# Fitting a minibinder to an HD domain-containing protein

The site on this HD domain-containing protein from Sphingobacteriaceae posed a problem of mixed chemistry. Its largely helical surface displayed aromatic and aliphatic side chains among polar and acidic ones. A binder had to cover the oily groups without stripping water from polar groups and leaving them unpaired.

Target sequence: MHFHNLSHTQYVVNAVTEIGFKCKISDLEMVIVQTAAWFHDTGYCYAYLGHEDNSIGIAATFLKQVDAAASFTNDILACIEATKMPQAPQTLLQQIMCDADMFHLADDDYPAYAERLRSEWDLVLNQRYTDEQWGKTNLNMLIQHKYFTDFGKTELQEHKLANIDMLLR

Starting minibinder, 79 residues: MTKEEAKELEKELFEKLEEFTEEEAEELKNIAADFLEDLKENKKRMEEKGEEFDETAVEYLIEFLERLVKKAKEIIERR

The two are predicted to dock like this:
Amino acid sequence: MHFHNLSHTQYVVNAVTEIGFKCKISDLEMVIVQTAAWFHDTGYCYAYLGHEDNSIGIAATFLKQVDAAASFTNDILACIEATKMPQAPQTLLQQIMCDADMFHLADDDYPAYAERLRSEWDLVLNQRYTDEQWGKTNLNMLIQHKYFTDFGKTELQEHKLANIDMLLR
Amino acid sequence: MTKEEAKELEKELFEKLEEFTEEEAEELKNIAADFLEDLKENKKRMEEKGEEFDETAVEYLIEFLERLVKKAKEIIERR
């Protein structure tokens, strides 16, 4: 897929690492959120719509093979669950995962990510947009989104606002 | 989900990896190796600090990533 591919998985894993470091989480918390990021898009292998539930099922399946502790497993699955729209994370790790999953909204290269998503929706969902329709859809996605961590609300939000300004013109 | 269903799901995921191009397999190898290295370092730090963690689950993830890197290498070498 044009947007949801291995590069996106690595991008999100790198993002949780950066945000987690800035939030000063423990080594165990880092393992939890990195594992959640690694698994969070695996559900796209089975279905484009509802992929989060498929990702949760895949992660639960792998962790059950080793009878992993319920607290470790549940924390990972809760981070993946929190990425479902609308995002409503309750813990710091869930907030980190949510901000990382939407890290690209603050990226200077956001237009390239947006075009990959547009192309993916055309190919997978048969949703074709004019340039004007896509511009409005893009702008609405950025405006409705909110970052949750302190780092997201400050550093990422500033860059996202720059991307919003670009789309307005 | 049973343990047998879990093993079948992993098998299905690895079968889908067979469809990877050489370029995709190289990318997977690099990404999985990077995460594997991070996971080993975090495990080592937790052990040095005496921090309690699920060692079996972390070791399984390490072993899973090692299998994934090996599979990617096999796809690359088929050329």
């Amino acid at each position: 897929m044009h947007f949801h591919n291995l590069s996106h998985t690595q991008y999100v894993v790198n993002a949780v690492t950066e945000i987690g470091f800035k939030c000063k989480i423990s080594d165990l918390e880092m393992v939890i959120v990195q594992t959640a990021a690694w698994f969070h898009d695996t559900g796209y292998c089975y279905a484009y719509l509802g992929h989060e539930d498929n990702s949760i099922g895949i992660a639960a399946t792998f962790l059950k093979q080793v009878d992993a502790a319920a607290s470790f497993t549940n924390d990972i699955l809760a981070c993946i669950e929190a990425t479902k729209m609308p995002q409503a994370p309750q813990t710091l790790l869930q907030q980190i995962m949510c901000d990382a999953d939407m890290f690209h909204l603050a990226d200077d290269d956001y237009p390239a990510y947006a075009e990959r998503l547009r192309s993916e929706w055309d190919l997978v969902l048969n949703q074709r947009y004019t340039d004007e329709q896509w511009g409005k859809t893009n702008l609405n996605m950025l405006i409705q989104h909110k970052y949750f961590t302190d780092f997201g609300k400050t550093e990422l939000q500033e860059h996202k606002l720059a991307n919003i300004d670009m789309l307005l013109r | 989900m049973t343990k047998e269903e879990a093993k079948e799901l992993e098998k299905e995921l690895f079968e889908k990896l067979e469809e990877f191009t050489e370029e995709e397999a190289e990318e997977l190898k690099n990404i999985a190796a990077d995460f594997l290295e991070d996971l080993k370092e975090n495990k080592k730090r937790m052990e040095e600090k005496g921090e309690e963690f699920d060692e079996t689950a972390v070791e399984y993830l390490i072993e899973f990533l090692e299998r994934l890197v090996k599979k990617a290498k096999e796809i690359i070498e088929r050329r």

All structures and binding effects described here were predicted by computation, and none was measured experimentally. Each step was made on the best design so far and compared with it.

## Step 1: I31V

The predicted effect of I31V was neutral. In the binder's second helix, Ile31 had rested against target Leu6, Gln10 and Trp38, and valine kept those partners, suggesting that a smaller branched side chain sufficed. Binder Lys3 lost its salt bridge to target Asp67. The starting design stayed.

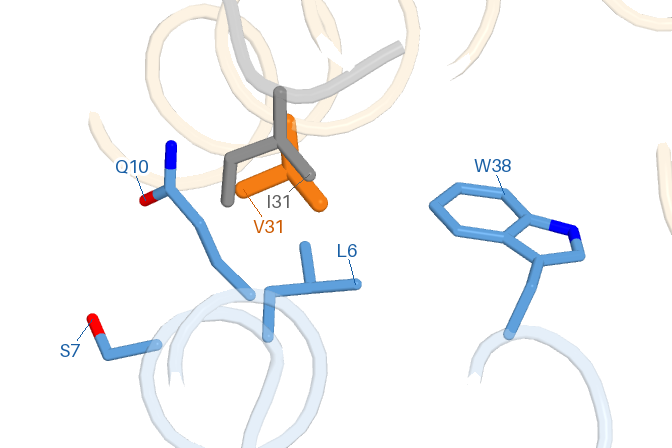
I31V, with the old side chain in gray, the new one in orange, and target Leu6, Ser7, Gln10 and Trp38 in blue. In every panel, a dashed line is a polar contact in that particular model; the description keeps to bonds found in a majority of the models.

## Step 2: E24R

E24R left predicted binding about unchanged and was not kept. Glu24, in the second helix, had grazed target Leu6, while arginine also brushed Cys45 and Tyr48. Such marginal contact may explain why reversing the charge mattered little.

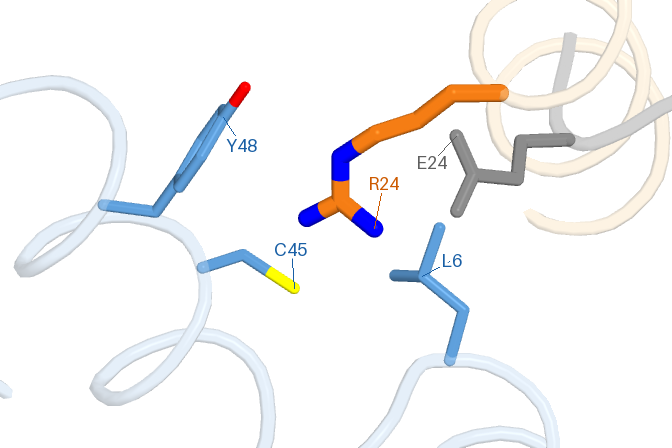
E24R beside target Leu6, Cys45 and Tyr48.

## Step 3: E27I

With E27I, the design was expected to bind about as well as before. Second-helix Glu27 had lain against target Leu6 and Ser7 and hydrogen-bonded to the serine, whereas isoleucine only skimmed both. Those bonds perhaps offered little over bonds to water. Glutamate was retained.

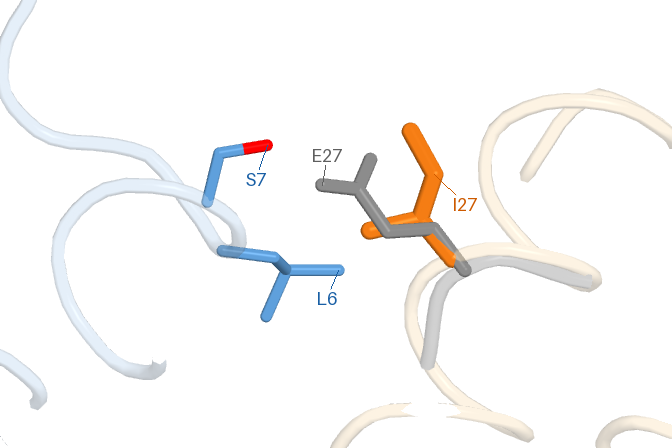
E27I with target Leu6 and Ser7.

## Step 4: D54Y and L61T

Together, D54Y and L61T had a negative predicted effect and were discarded. Binder loop residue Asp54 had contacted target Ala68 and Ala69, hydrogen-bonding to the latter's backbone, and third-helix Leu61 had met target Phe39. The variant could not be placed reliably. Either a lost hydrogen bond or reduced nonpolar cover could have contributed.

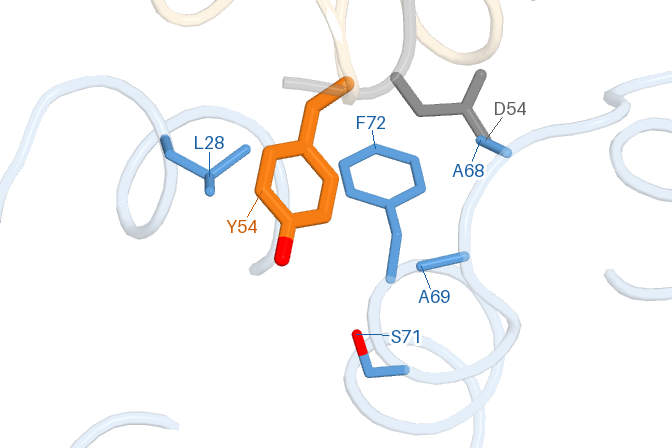
D54Y near target Leu28, Ala68, Ala69 and Phe72.

## Step 5: A57P and F64K

The design carrying A57P and F64K was expected to be a weaker binder and was set aside. In the third helix, Ala57 had sat against target Ala68 and Phe72, and Phe64 against target Phe62. The new arrangement was uncertain. Proline can strain a helix and lysine is costly to bury, but their effects were not separated.

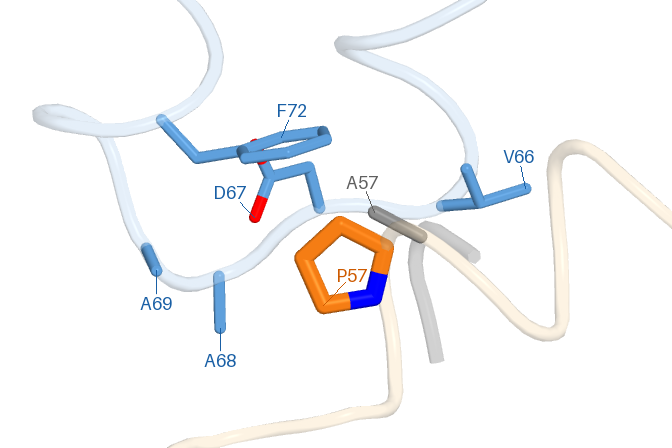
A57P near target Val66, Ala68 and Phe72.

## Step 6: M46S

For M46S the predicted effect was negative, so methionine stayed. From the second helix it had reached target Asp27 and Leu28. No dependable pose emerged for the variant, but serine was probably too short and polar to cover the leucine.

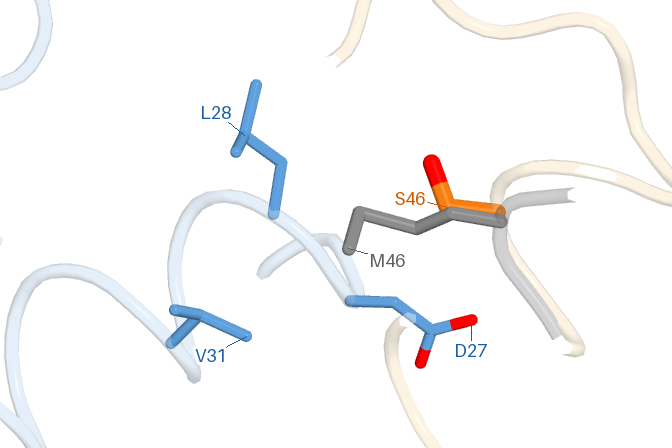
M46S with target Asp27, Leu28 and Val31.

## Step 7: I31T

I31T made no appreciable difference to predicted binding and was not adopted. Threonine held on to target Gln10 and Trp38 but no longer packed against Leu6, and binder Leu13 lost its packing with target Phe62. Together with the valine result, this suggested that position 31 tolerated smaller branched residues, even a polar one.

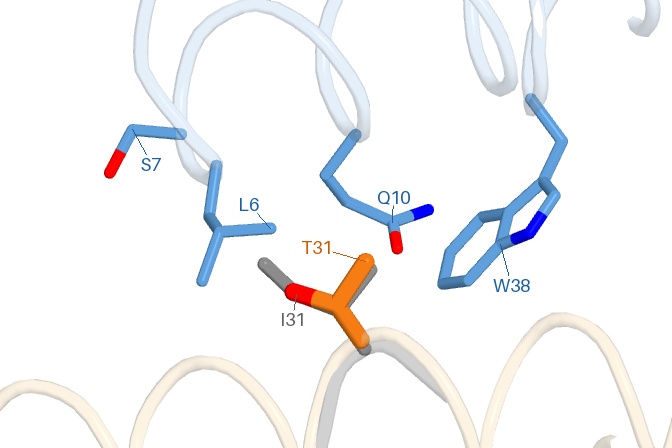
I31T among target Leu6, Ser7, Gln10 and Trp38.

## Step 8: E12Q

The predicted effect of E12Q was roughly neutral, and the starting design remained. Glu12, in the first helix, had hydrogen-bonded to target Tyr46. Glutamine could do likewise in principle, but the variant's placement was too uncertain to tell.

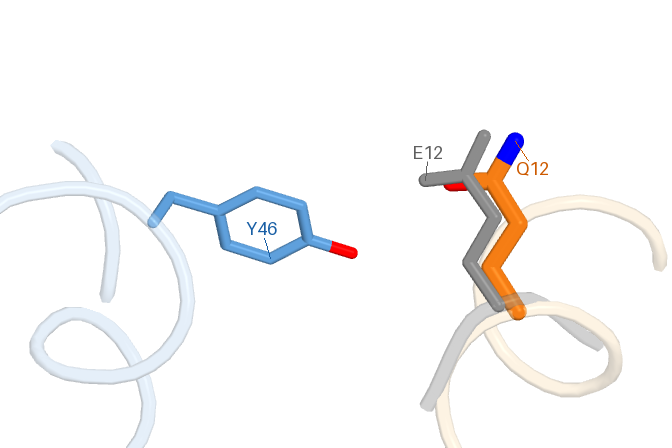
E12Q laid onto the earlier design's pose, beside target Tyr46.

## Step 9: K7R

K7R was expected to give neither a stronger nor a weaker binder and was dropped. First-helix Lys7 had scarcely reached target Gln65, and arginine found no consistent partner. The bridge from binder Lys3 to target Asp67 again disappeared without evident cost.

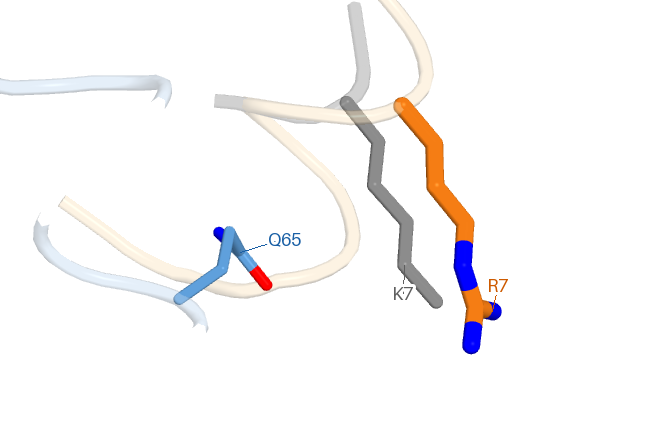
K7R with target Gln65.

## Step 10: E52Q

Predicted binding held level with E52Q, which was not carried forward. Both side chains at this binder loop position only brushed target Leu28. Binder Lys3 lost its salt bridge and binder Asn42 its hydrogen bond to target Gln34, hinting that neither link was essential.

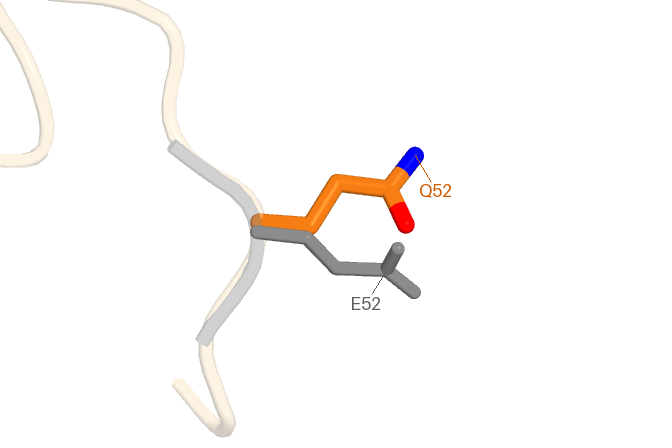
E52Q, with no target residue close enough to be drawn.

## Step 11: K16M

K16M had a positive predicted effect and gave the new best design so far. In the first helix, Lys16 had made glancing contact with target Cys45 and Tyr46, whereas methionine settled against Cys45. An uncharged, flexible chain plausibly suited this rather nonpolar patch. Elsewhere, binder Thr56 gained packing with target Val66, while some contacts lapsed, including that of binder Ile31 with target Trp38.

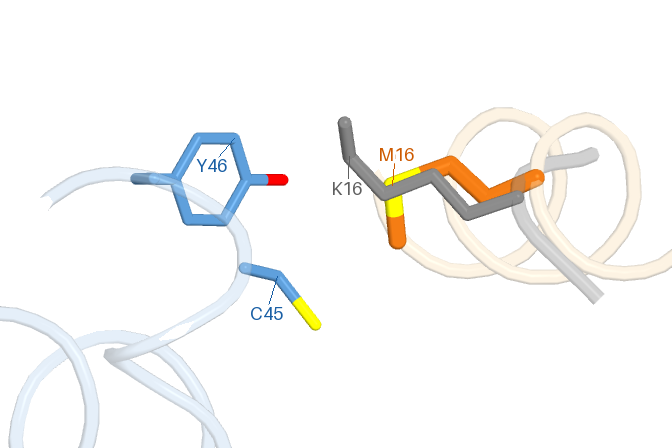
K16M beside target Cys45 and Tyr46.

## Step 12: L61Y

Adding L61Y to the Met16 design was expected to produce a far weaker binder, and leucine was kept. Leu61 had fitted against target Thr35 and Phe39. Although the variant had no trustworthy pose, tyrosine's larger ring and hydroxyl may have been hard to accommodate there.

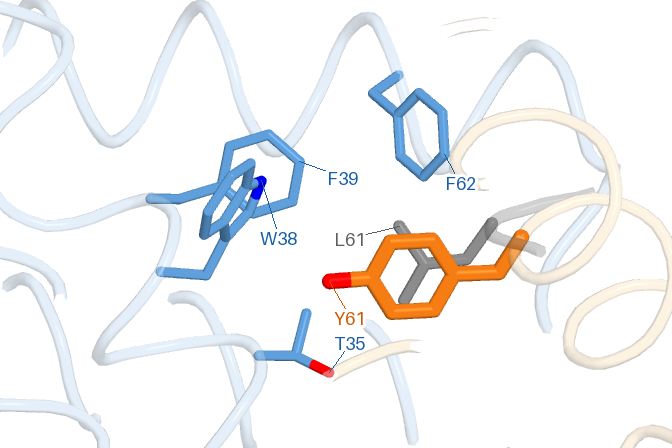
L61Y among target Thr35, Trp38, Phe39 and Phe62.

## Step 13: F35T

The predicted effect of F35T was negative, and it was discarded. Second-helix Phe35 had spanned target Gln34, Thr35 and Trp38. Threonine's contacts could not be established, but so small a residue probably could not replace the ring's broad surface.

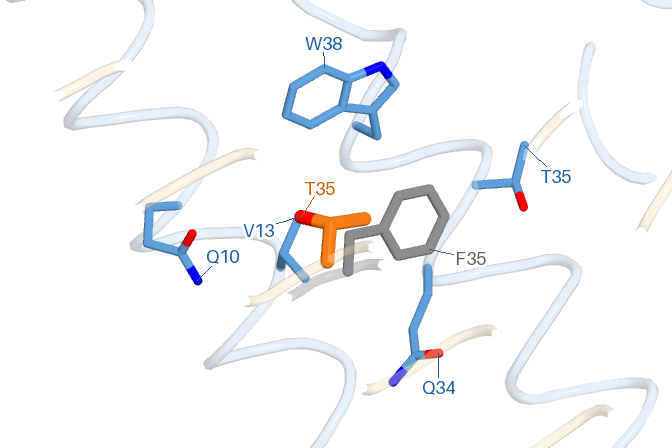
F35T near target Gln34, Thr35 and Trp38.

## Step 14: A32T

A32T was expected to make a far stronger binder, and it joined K16M in the best design so far. Alanine and threonine alike only grazed target Trp38 from the second helix. Binder Met1 gained contact with target Lys64, while binder Asn42 lost its hydrogen bond to target Gln34 and binder Thr56 its packing with target Val66. These shifts did not explain so large a gain.

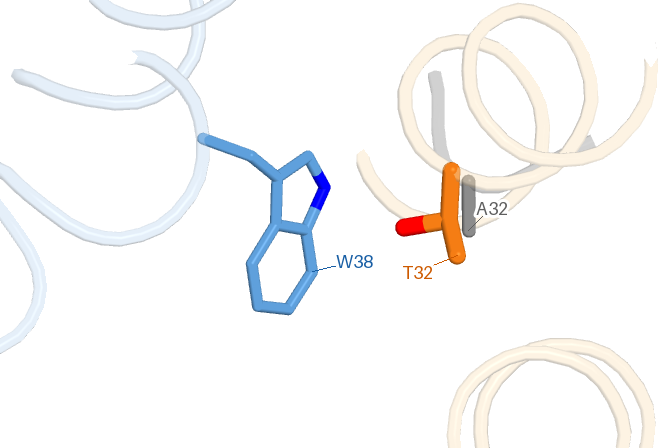
A32T beside target Trp38.

## Step 15: L39N and F53L

Pairing L39N with F53L had a strongly negative predicted effect, and neither was kept. Binder Leu39, in the second helix, had covered target Val31, and binder loop residue Phe53 had leaned on target Leu28. The variant's position was unresolved. Poorer hydrophobic cover was a likely cause, though neither substitution could be blamed alone.

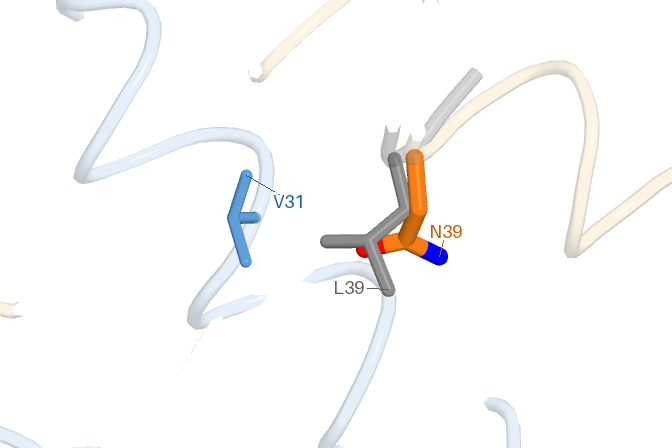
L39N with target Val31.

## Step 16: F20W and N42L

The combined predicted effect of F20W and N42L was positive, and both were kept. In a binder loop, Phe20 had hardly reached target Leu6, whereas tryptophan lay against both His2 and Leu6. In the second helix, Asn42 had contacted target Val31, and leucine added Asp27 and Met30. Binder Met16 lost its packing with target Cys45. Broader nonpolar contact at either substituted position may have supplied the gain.

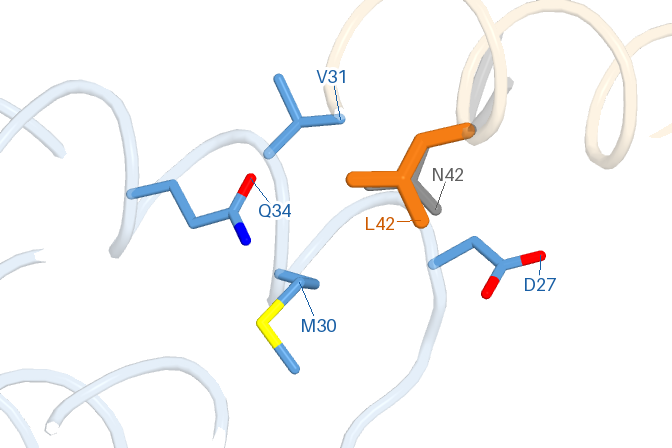
N42L with target Asp27, Met30, Val31 and Gln34.

## The final design and what the predictions favored

The best design overall carried K16M, F20W, A32T and N42L. It was expected to be a far stronger binder than the start, and its interface was modelled with confidence.

Final sequence: MTKEEAKELEKELFEMLEEWTEEEAEELKNITADFLEDLKELKKRMEEKGEEFDETAVEYLIEFLERLVKKAKEIIERR

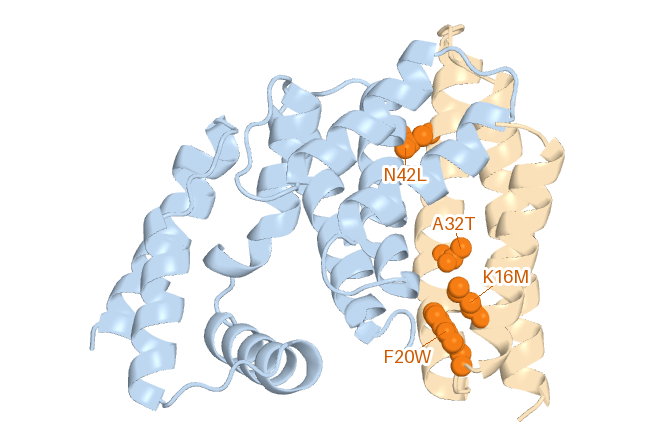
The final complex, with the target in pale blue, the binder in pale orange and side chains that differ from the start as orange spheres.

The predictions favored well-fitted hydrophobic side chains across this site. Single substitutions supported a broad ring at binder position 35 against target Trp38, leucine at 61 against target Thr35 and Phe39, and methionine at 46 against target Leu28. Paired substitutions gave less direct support to binder Leu39, Phe53, Asp54, Ala57 and Phe64.

Predicted gains came with binder Met16, which finally rested on target Tyr46, with binder Thr32, which finally packed against target Trp38, and with binder Trp20 and Leu42 together. Binder positions 7, 12, 24, 27, 31 and 52 tolerated the substitutions tried without benefit, and several polar links seemed dispensable. The predictions argued against small polar residues at 35 or 46 and, more strongly, against tyrosine at 61.